The starting design is a 72-residue minibinder with two helices joined by a histidine-rich loop. Its target is a YbaB/EbfC DNA-binding family protein from Actinomycetaceae, possibly just one domain of it.

Target: MNPEETYSAIENLLNEWQSQAEQKAIDSQKLVDDIAQVEVVAESQDRCVRVVVDSNGALTDLTLSEDMYDYEPGELAGTILDLFTQARSDVADQVRDLTSAAWGADSPDVEATMRSYRSPNRG

Starting design: NDEEEEKDEIKKLIEKLERMLKKLRILLKAAKKKAKHHHHHGHHEHLIRFLESIIRKVEKFMEILKAQLESN

Modelled complex:
């Protein structure tokens, strides 16, 4: 291969690297946006209690119907906490699915991301 | 002549690498800015590490080409 053919091949490779970098930035922004849209609604069997949890694991809405007065206070509190726990687990599962699809299930970056969704004890 | 043609090709590649590096650094700066303002820094860190790796490869390659141009 003469020098001109070699330099042309190198130029084509560099163009491909540039394109890959630009696409990676686009894909990364889409992942961030997709994660930010994760929202889980959990509702009790009798539909009395409804909780909404956002992509950060925060409780952003809590709705109680008039049927709440049929509950003992401890029973109602327990139901709320159970729904919140379930919703947070669903959020974490969805984030794992999104990051696994983007980076591969075996990527250390998936596990690094999931650390922020585990226990409040941040271990 | 052949030597001058080779030097011209090397110069063209260096100019292309410089333009590519400018674009990559803009992308990296944008990624670092976003990481500074988000709760989940890990999403942006993946992109940051990727871009830094490419930038290092481009910088190394450009250094090699400049040395080759100087030796001829």
């Amino acid at each position: 291969m003469n020098p001109e053919e070699t330099y042309s091949a190198i130029e084509n490779l560099l163009n491909e690297w540039q394109s890959q970098a630009e696409q990676k930035a686009i894909d990364s922004q889409k992942l961030v946006d997709d994660i930010a849209q994760v929202e889980v609604v959990a509702e009790s069997q009798d539909r009395c209690v409804r909780v909404v949890v956002d992509s950060n694991g925060a409780l952003t809405d809590l709705t109680l119907s008039e049927d709440m007065y049929d509950y003992e206070p401890g029973e109602l509190a327990g139901t709320i906490l159970d729904l919140f726990t379930q919703a947070r687990s669903d959020v974490a599962d969805q984030v794992r699915d999104l990051t696994s699809a983007a980076w591969g299930a075996d990527s250390p970056d998936v596990e690094a991301t999931m650390r922020s969704y585990r226990s409040p004890n941040r271990g | 002549n052949d030597e001058e043609e080779e030097k011209d090709e090397i110069k063209k590649l260096i100019e292309k690498l410089e333009r590519m590096l400018k674009k990559l650094r803009i992308l990296l700066k944008a990624a670092k800015k976003k990481a500074k303002h988000h709760h989940h820094h890990g999403h942006h860190e993946h992109l940051i590490r990727f871009l830094e790796s490419i930038i290092r490869k481009v910088e190394k390659f450009m250094e090699i080409l400049k040395a080759q141009l100087e030796s001829n």

Every structure and binding outcome here comes from a prediction model, not from measurement.

Both binder helices lie along a helical stretch of the target. The first runs past target Y7, I10, L14 and W17. The second covers target I10 through V32 and also reaches W103 and D109, while the binder's loop sits by target N56 and Y117.

## Trial 1: H43P

H43P leaves the binder a far stronger binder in prediction. Near the start of the second helix, H43 touches target V32 and W103. Proline keeps both and adds target S28 and L31. The binder's loop also draws in, with H39 meeting target N56, and H40 touching target I35 and hydrogen-bonding to S55.

A compact, nonpolar ring probably suits this largely hydrophobic patch better than a polar imidazole. Proline is also well tolerated in a helix's first turn, where its missing backbone NH costs little. This design becomes the current lead.

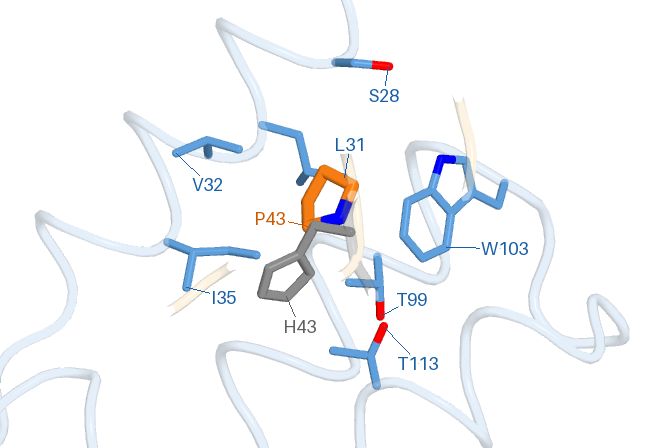
H43P beside target S28, L31, V32 and W103, with the old side chain gray, the new one orange and target residues blue. The close-ups each come from a single predicted structure, whose polar contacts are dashed; a bond that most other predictions lack is treated as absent in the text.

## Trial 2: E9P

The binder with E9P is predicted to be comparable to the current lead. Proline rests against target Y7 as the glutamate does, although binder E6 loses its contact and hydrogen bond with that tyrosine. This end of the first helix seems forgiving. The edit is not kept.

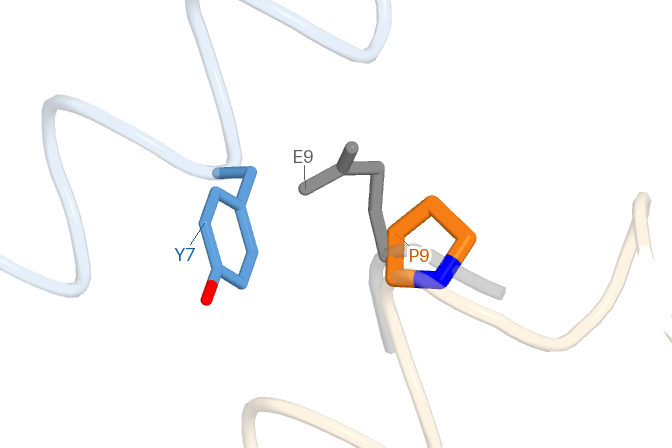
E9P beside target Y7.

## Trial 3: K16H/K23F/H46F

The K16H/K23F/H46F variant's modelled binding underperforms the current lead. H16 hydrogen-bonds to target E11 and N15, and F23 adds target E22 to the existing contact with Q18. In the second helix, F46 still touches target W103 and D109 but cannot form the histidine's hydrogen bond to D109. Binder L27 and L51 lose their contacts with target E22 and A21, respectively.

Leaving a carboxylate beside a nonpolar ring is a plausible cost, but the three edits cannot be separated. None is kept.

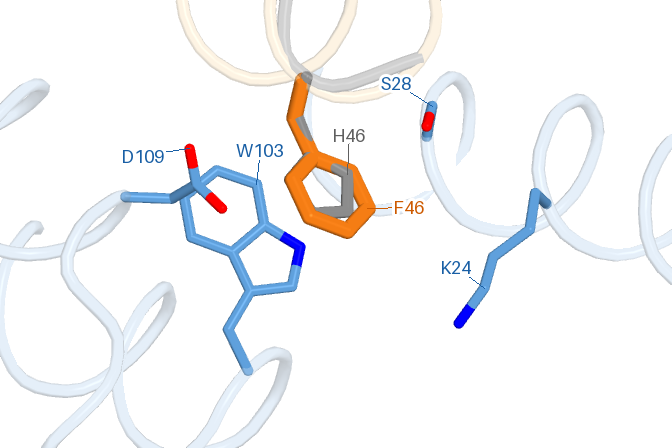
H46F among target K24, S28, W103 and D109.

## Trial 4: H40F/H46I

H40F/H46I leaves the binder with far weaker predicted binding. In the loop, H40 touches target I35 and A36 and hydrogen-bonds to S55, N56 and Y117. Phenylalanine only leans on I35 and Y117. I46 stays against target W103 and D109, again without the hydrogen bond.

Stripping polar partners from two sites at once may explain the drop. The current lead keeps both histidines.

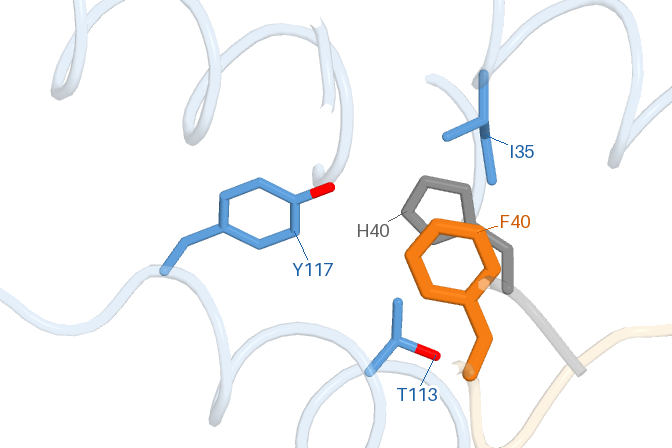
H40F near target I35, T113 and Y117, with the old binder laid onto the new pose.

## Trial 5: L17F/K23E/H40L

The binder with L17F/K23E/H40L is computed to be on a par with the current lead. F17 reaches target I10 as well as L14. E23 hydrogen-bonds to target Q18 but sits near the like charge of E22, while binder K16 gains a salt bridge to target E11. L40 gives up the histidine's hydrogen bonds for nonpolar contact with target V32, I35 and Y117.

Those hydrogen bonds therefore look dispensable, at least with these companion edits, which shifts some suspicion for trial 4 toward position 46. Nothing is carried forward.

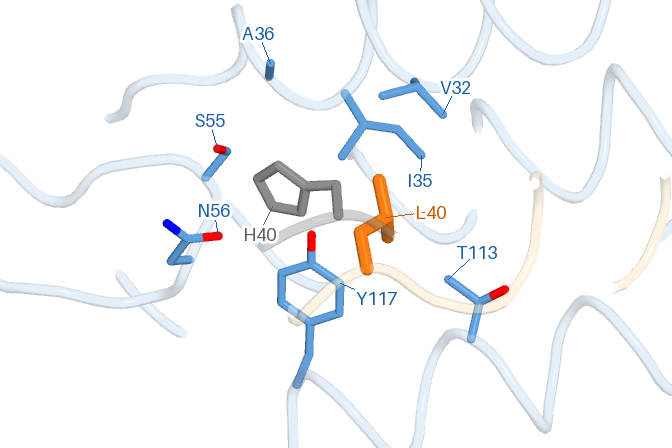
H40L among target V32, I35, S55, N56 and Y117.

## Trial 6: M20L/G42Q

The M20L/G42Q variant is predicted to outperform the current lead in binding. L20 touches the same target residues as the methionine: L14, W17 and Q18. At the start of the second helix, G42 only grazes the target, whereas glutamine lies against target A112 and T113. Binder P43 gains a backbone hydrogen bond to target S28, I54 meets target W17, and K16 trades its hydrogen bond to target N15 for a salt bridge to E11.

Glutamine adds surface and favors a helix more than glycine does, and leucine has less flexibility to lose than methionine. Either could contribute, and both join the current lead.

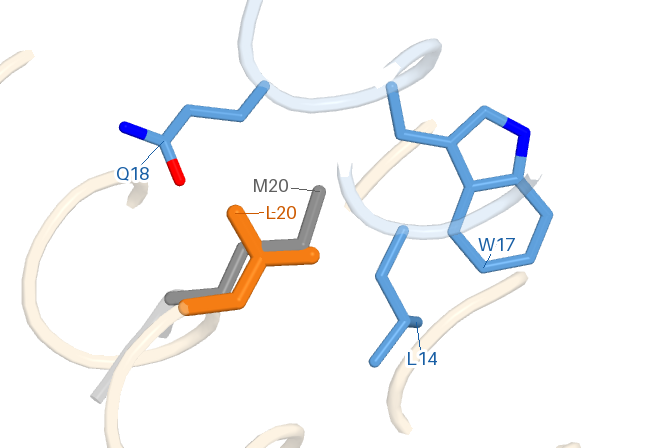
M20L against target L14, W17 and Q18.

## Trial 7: K16A/L24A

K16A/L24A makes for a weaker binder in the model. A16 loses the salt bridge to target E11 and merely brushes target L14. Binder L24 has only a marginal contact with target A21, and alanine has no steady one.

A new salt bridge between binder K23 and target E22 does not rescue the design. The cost may lie in the lost partner for E11, or in support that the leucine gives the binder's own fold. Neither edit is kept.

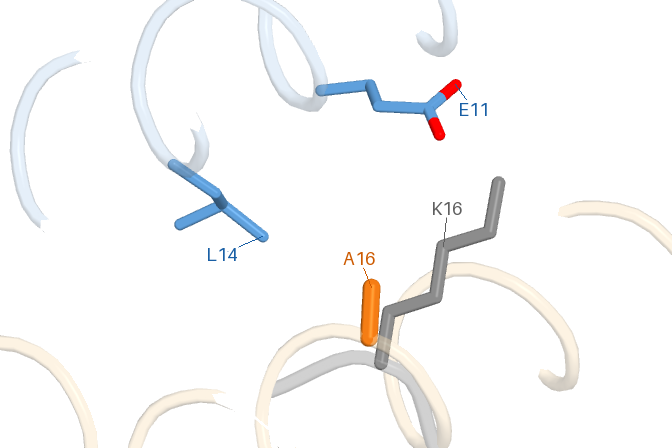
K16A near target E11 and L14.

## Trial 8: E9P

The binder with E9P, now tried on the updated lead, again gives a comparable prediction. Proline keeps the contact with target Y7, and binder L27 picks up target E22. That contact seems not to need a charged side chain at position 9. The current lead retains E9.

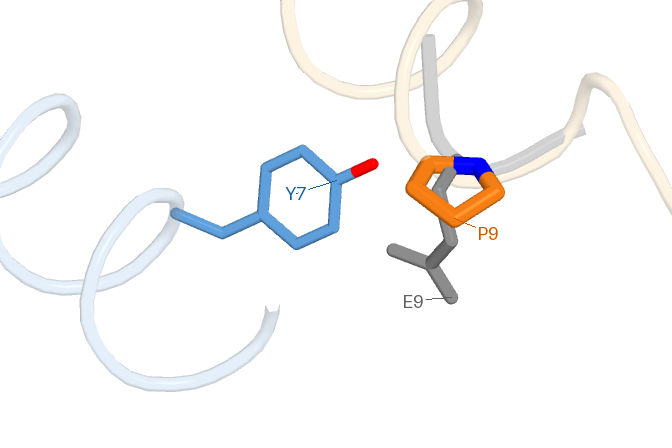
E9P next to target Y7.

## Trial 9: K16S

The K16S variant's computed binding parallels the current lead. Serine replaces the salt bridge to target E11 with a hydrogen bond, and binder K23 gains one to target Q18.

Position 16 thus appears not to need a positive charge. A hydrogen-bond donor may be enough, though trial 7 cannot show that one is required, since L24 changed too. The lysine stays.

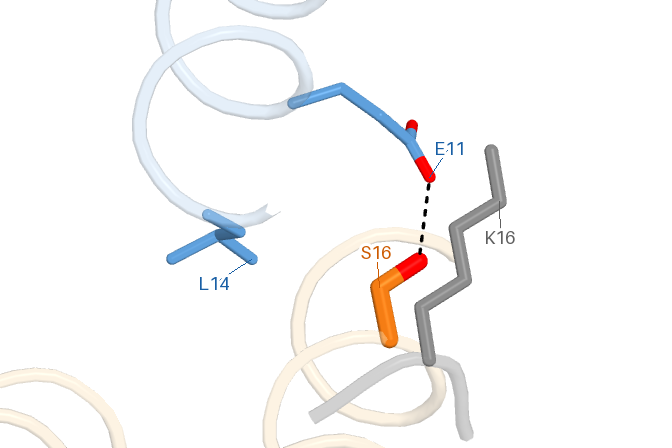
K16S near target E11 and L14.

## Trial 10: L24V/P43F/I54L

L24V/P43F/I54L leaves the binder with weaker expected binding. V24 remains marginal at target A21, and L54 keeps the contact with target W17. F43, however, abandons the proline's site at target S28, L31, V32 and W103, backbone hydrogen bond included, and meets I35, V95 and T113 instead. Binder H40 loses its hold on target I35, A36 and S55.

The phenyl ring is probably too large for that site and displaces the loop, although it is not tested alone. The current lead stands.

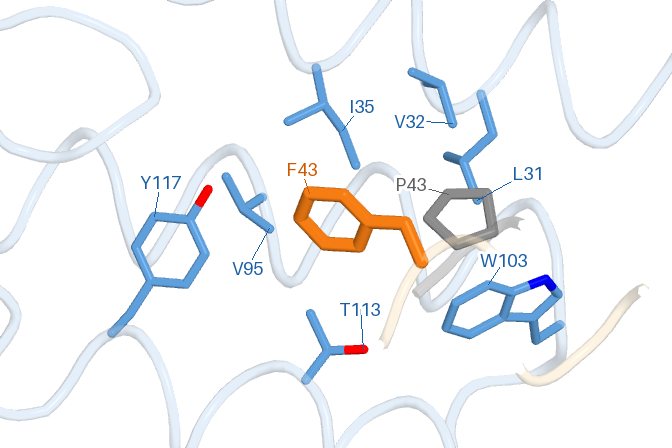
P43F among target L31, V32, I35, V95, W103 and T113.

## Trial 11: V58W

The binder with V58W is predicted to be weaker than the current lead. In the second helix, V58 touches target W17, and tryptophan extends to L14 too. But binder L20 loses target W17, H46 loses its packing against target K24, and F50 shifts from target Q20 to A21.

This single edit suggests that bulk here crowds out neighbors, so a side chain can touch more of the target while the interface as a whole suffers. Valine stays.

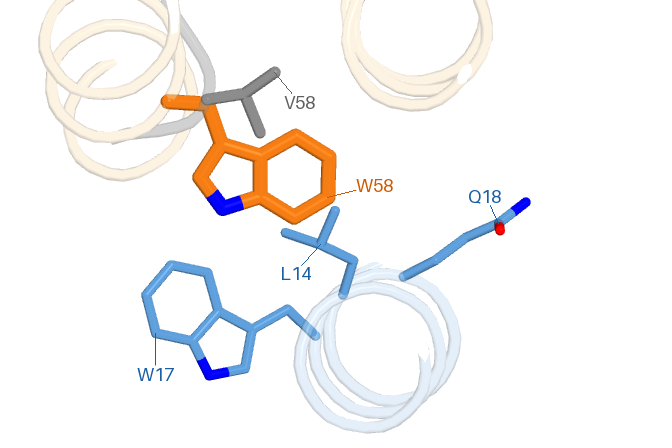
V58W beside target L14, W17 and Q18.

## Trial 12: Q42N/R49H

The Q42N/R49H variant's predicted binding falls short of the current lead. The shorter N42 keeps target T113 but no longer reaches A112. R49 forms a salt bridge with target D109, whereas histidine, shorter and mostly uncharged, makes no steady contact. Either loss could matter, and both edits are dropped.

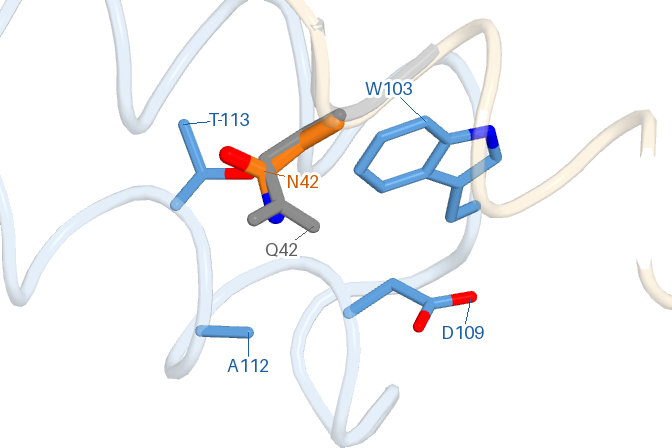
Q42N near target W103, D109, A112 and T113.

## Trial 13: Q42E/P43V

Q42E/P43V leaves the binder an equally good binder in the model. E42 keeps target T113 and loses A112. V43 occupies the proline's site against target S28, L31, V32 and W103, without the backbone hydrogen bond.

Position 43 therefore seems to need a small nonpolar side chain more than proline specifically. Losing A112 also looks tolerable, which points tentatively to the salt bridge as the cost in trial 12. The current lead is unchanged.

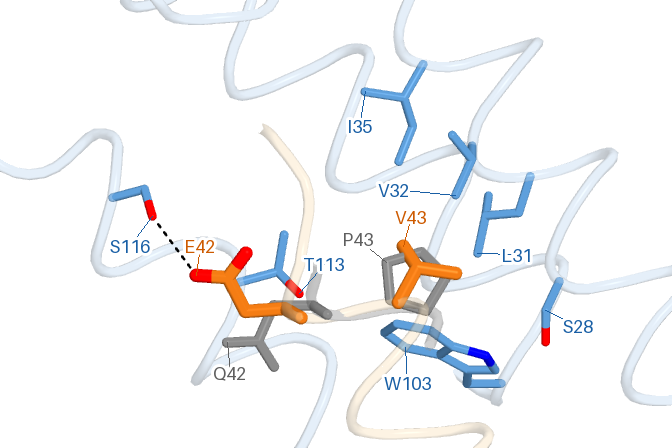
Q42E/P43V among target S28, L31, V32, W103 and T113.

## Trial 14: L27F/L47N/V58F

The binder with L27F/L47N/V58F is computed to be far weaker than the current lead. F27 touches target E22 in place of A21. L47 spans target K24, A25 and S28, but asparagine retains only K24. F58 reaches target L14 while binder L20 loses target W17, just as with V58W, and binder L51 loses target A21.

A polar amide probably covers the small residues mid-interface poorly, compounding the crowding at position 58. The share of each edit is unknown, and none is kept.

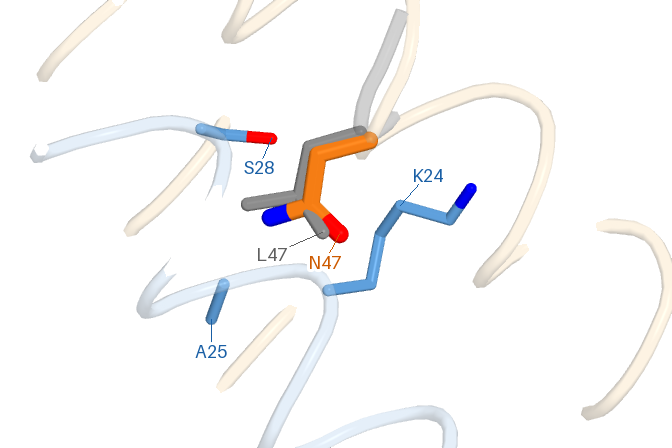
L47N beside target K24, A25 and S28.

## Trial 15: L24W/Q42R

The L24W/Q42R variant is predicted to bind less well than the current lead. W24 gains real contacts, touching target W17 and hydrogen-bonding to Q18, but binder L20 loses W17 and H46 loses its hydrogen bond to target K24. R42 leaves target A112 and T113 and only skims W103.

Both crowding near W17 and the vacated A112 and T113 patch are plausible costs. The edits are set aside.

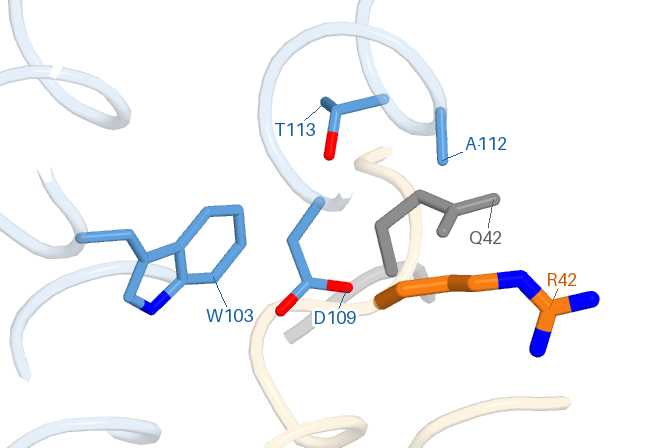
Q42R near target W103, D109, A112 and T113.

## Trial 16: H44F/F61V/I64G

H44F/F61V/I64G leaves the binder with stronger predicted binding. F44 touches target Q29 and V32 as the histidine does, but offers the valine a more hydrophobic face. The smaller V61 keeps target I10 and adds W17. Position 64 has no steady target contact before or after. Farther along, binder L65 now meets target I10, and Q68 hydrogen-bonds to target Y7.

Removing bulk may let the end of the second helix settle closer, although no edit can be credited alone. All three enter the current lead.

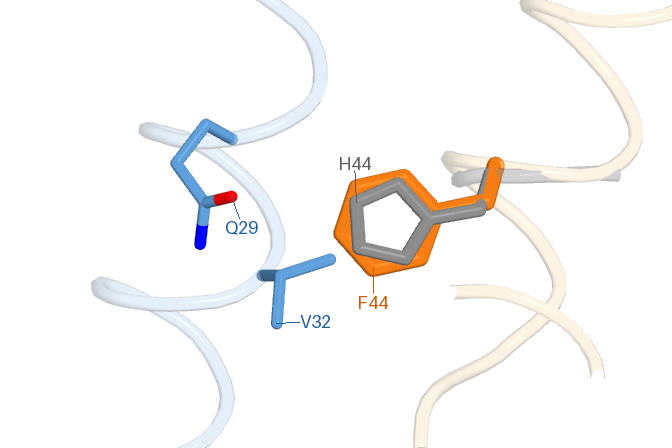
H44F against target Q29 and V32.

## The final design

The best design overall is the one from trial 16, carrying M20L/G42Q/H43P/H44F/F61V/I64G. It is predicted to bind far better than the start, with a confidently modelled interface.

Final design: NDEEEEKDEIKKLIEKLERLLKKLRILLKAAKKKAKHHHHHQPFEHLIRFLESIIRKVEKVMEGLKAQLESN

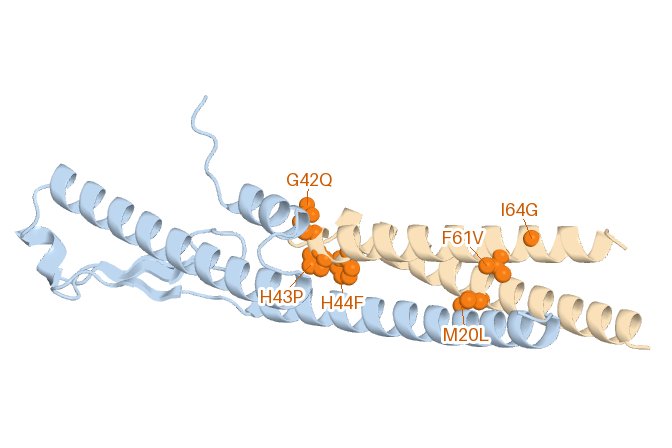
The whole final complex, with the target pale blue, the binder pale orange and the side chains that differ from the start as orange spheres.

## What this target wants

The predictions favor a compact nonpolar residue at binder position 43, proline or apparently valine, against target S28, L31, V32 and W103. This is the clearest lesson, since H43P gives a large predicted gain on its own. Around it, the favored design has F44 over target V32, L47 across target A25 and S28, and Q42 at target T113, where glutamate also seems acceptable.

Along target I10, L14 and W17, the predictions favor modest aliphatic side chains, as in binder L17, L20, I54, V58 and V61. They also favor keeping binder H46 and R49 as polar partners for target D109, though that evidence comes from combined edits. Binder positions 9 and 16 are more permissive, and position 40 can apparently trade hydrogen bonds for leucine's nonpolar contacts.

The clearest thing to avoid is a large aromatic at binder position 58. With less certainty, the predictions also argue against aromatic bulk at 24 or 43, arginine at 42, a polar residue at 47, and nonpolar replacements for H46.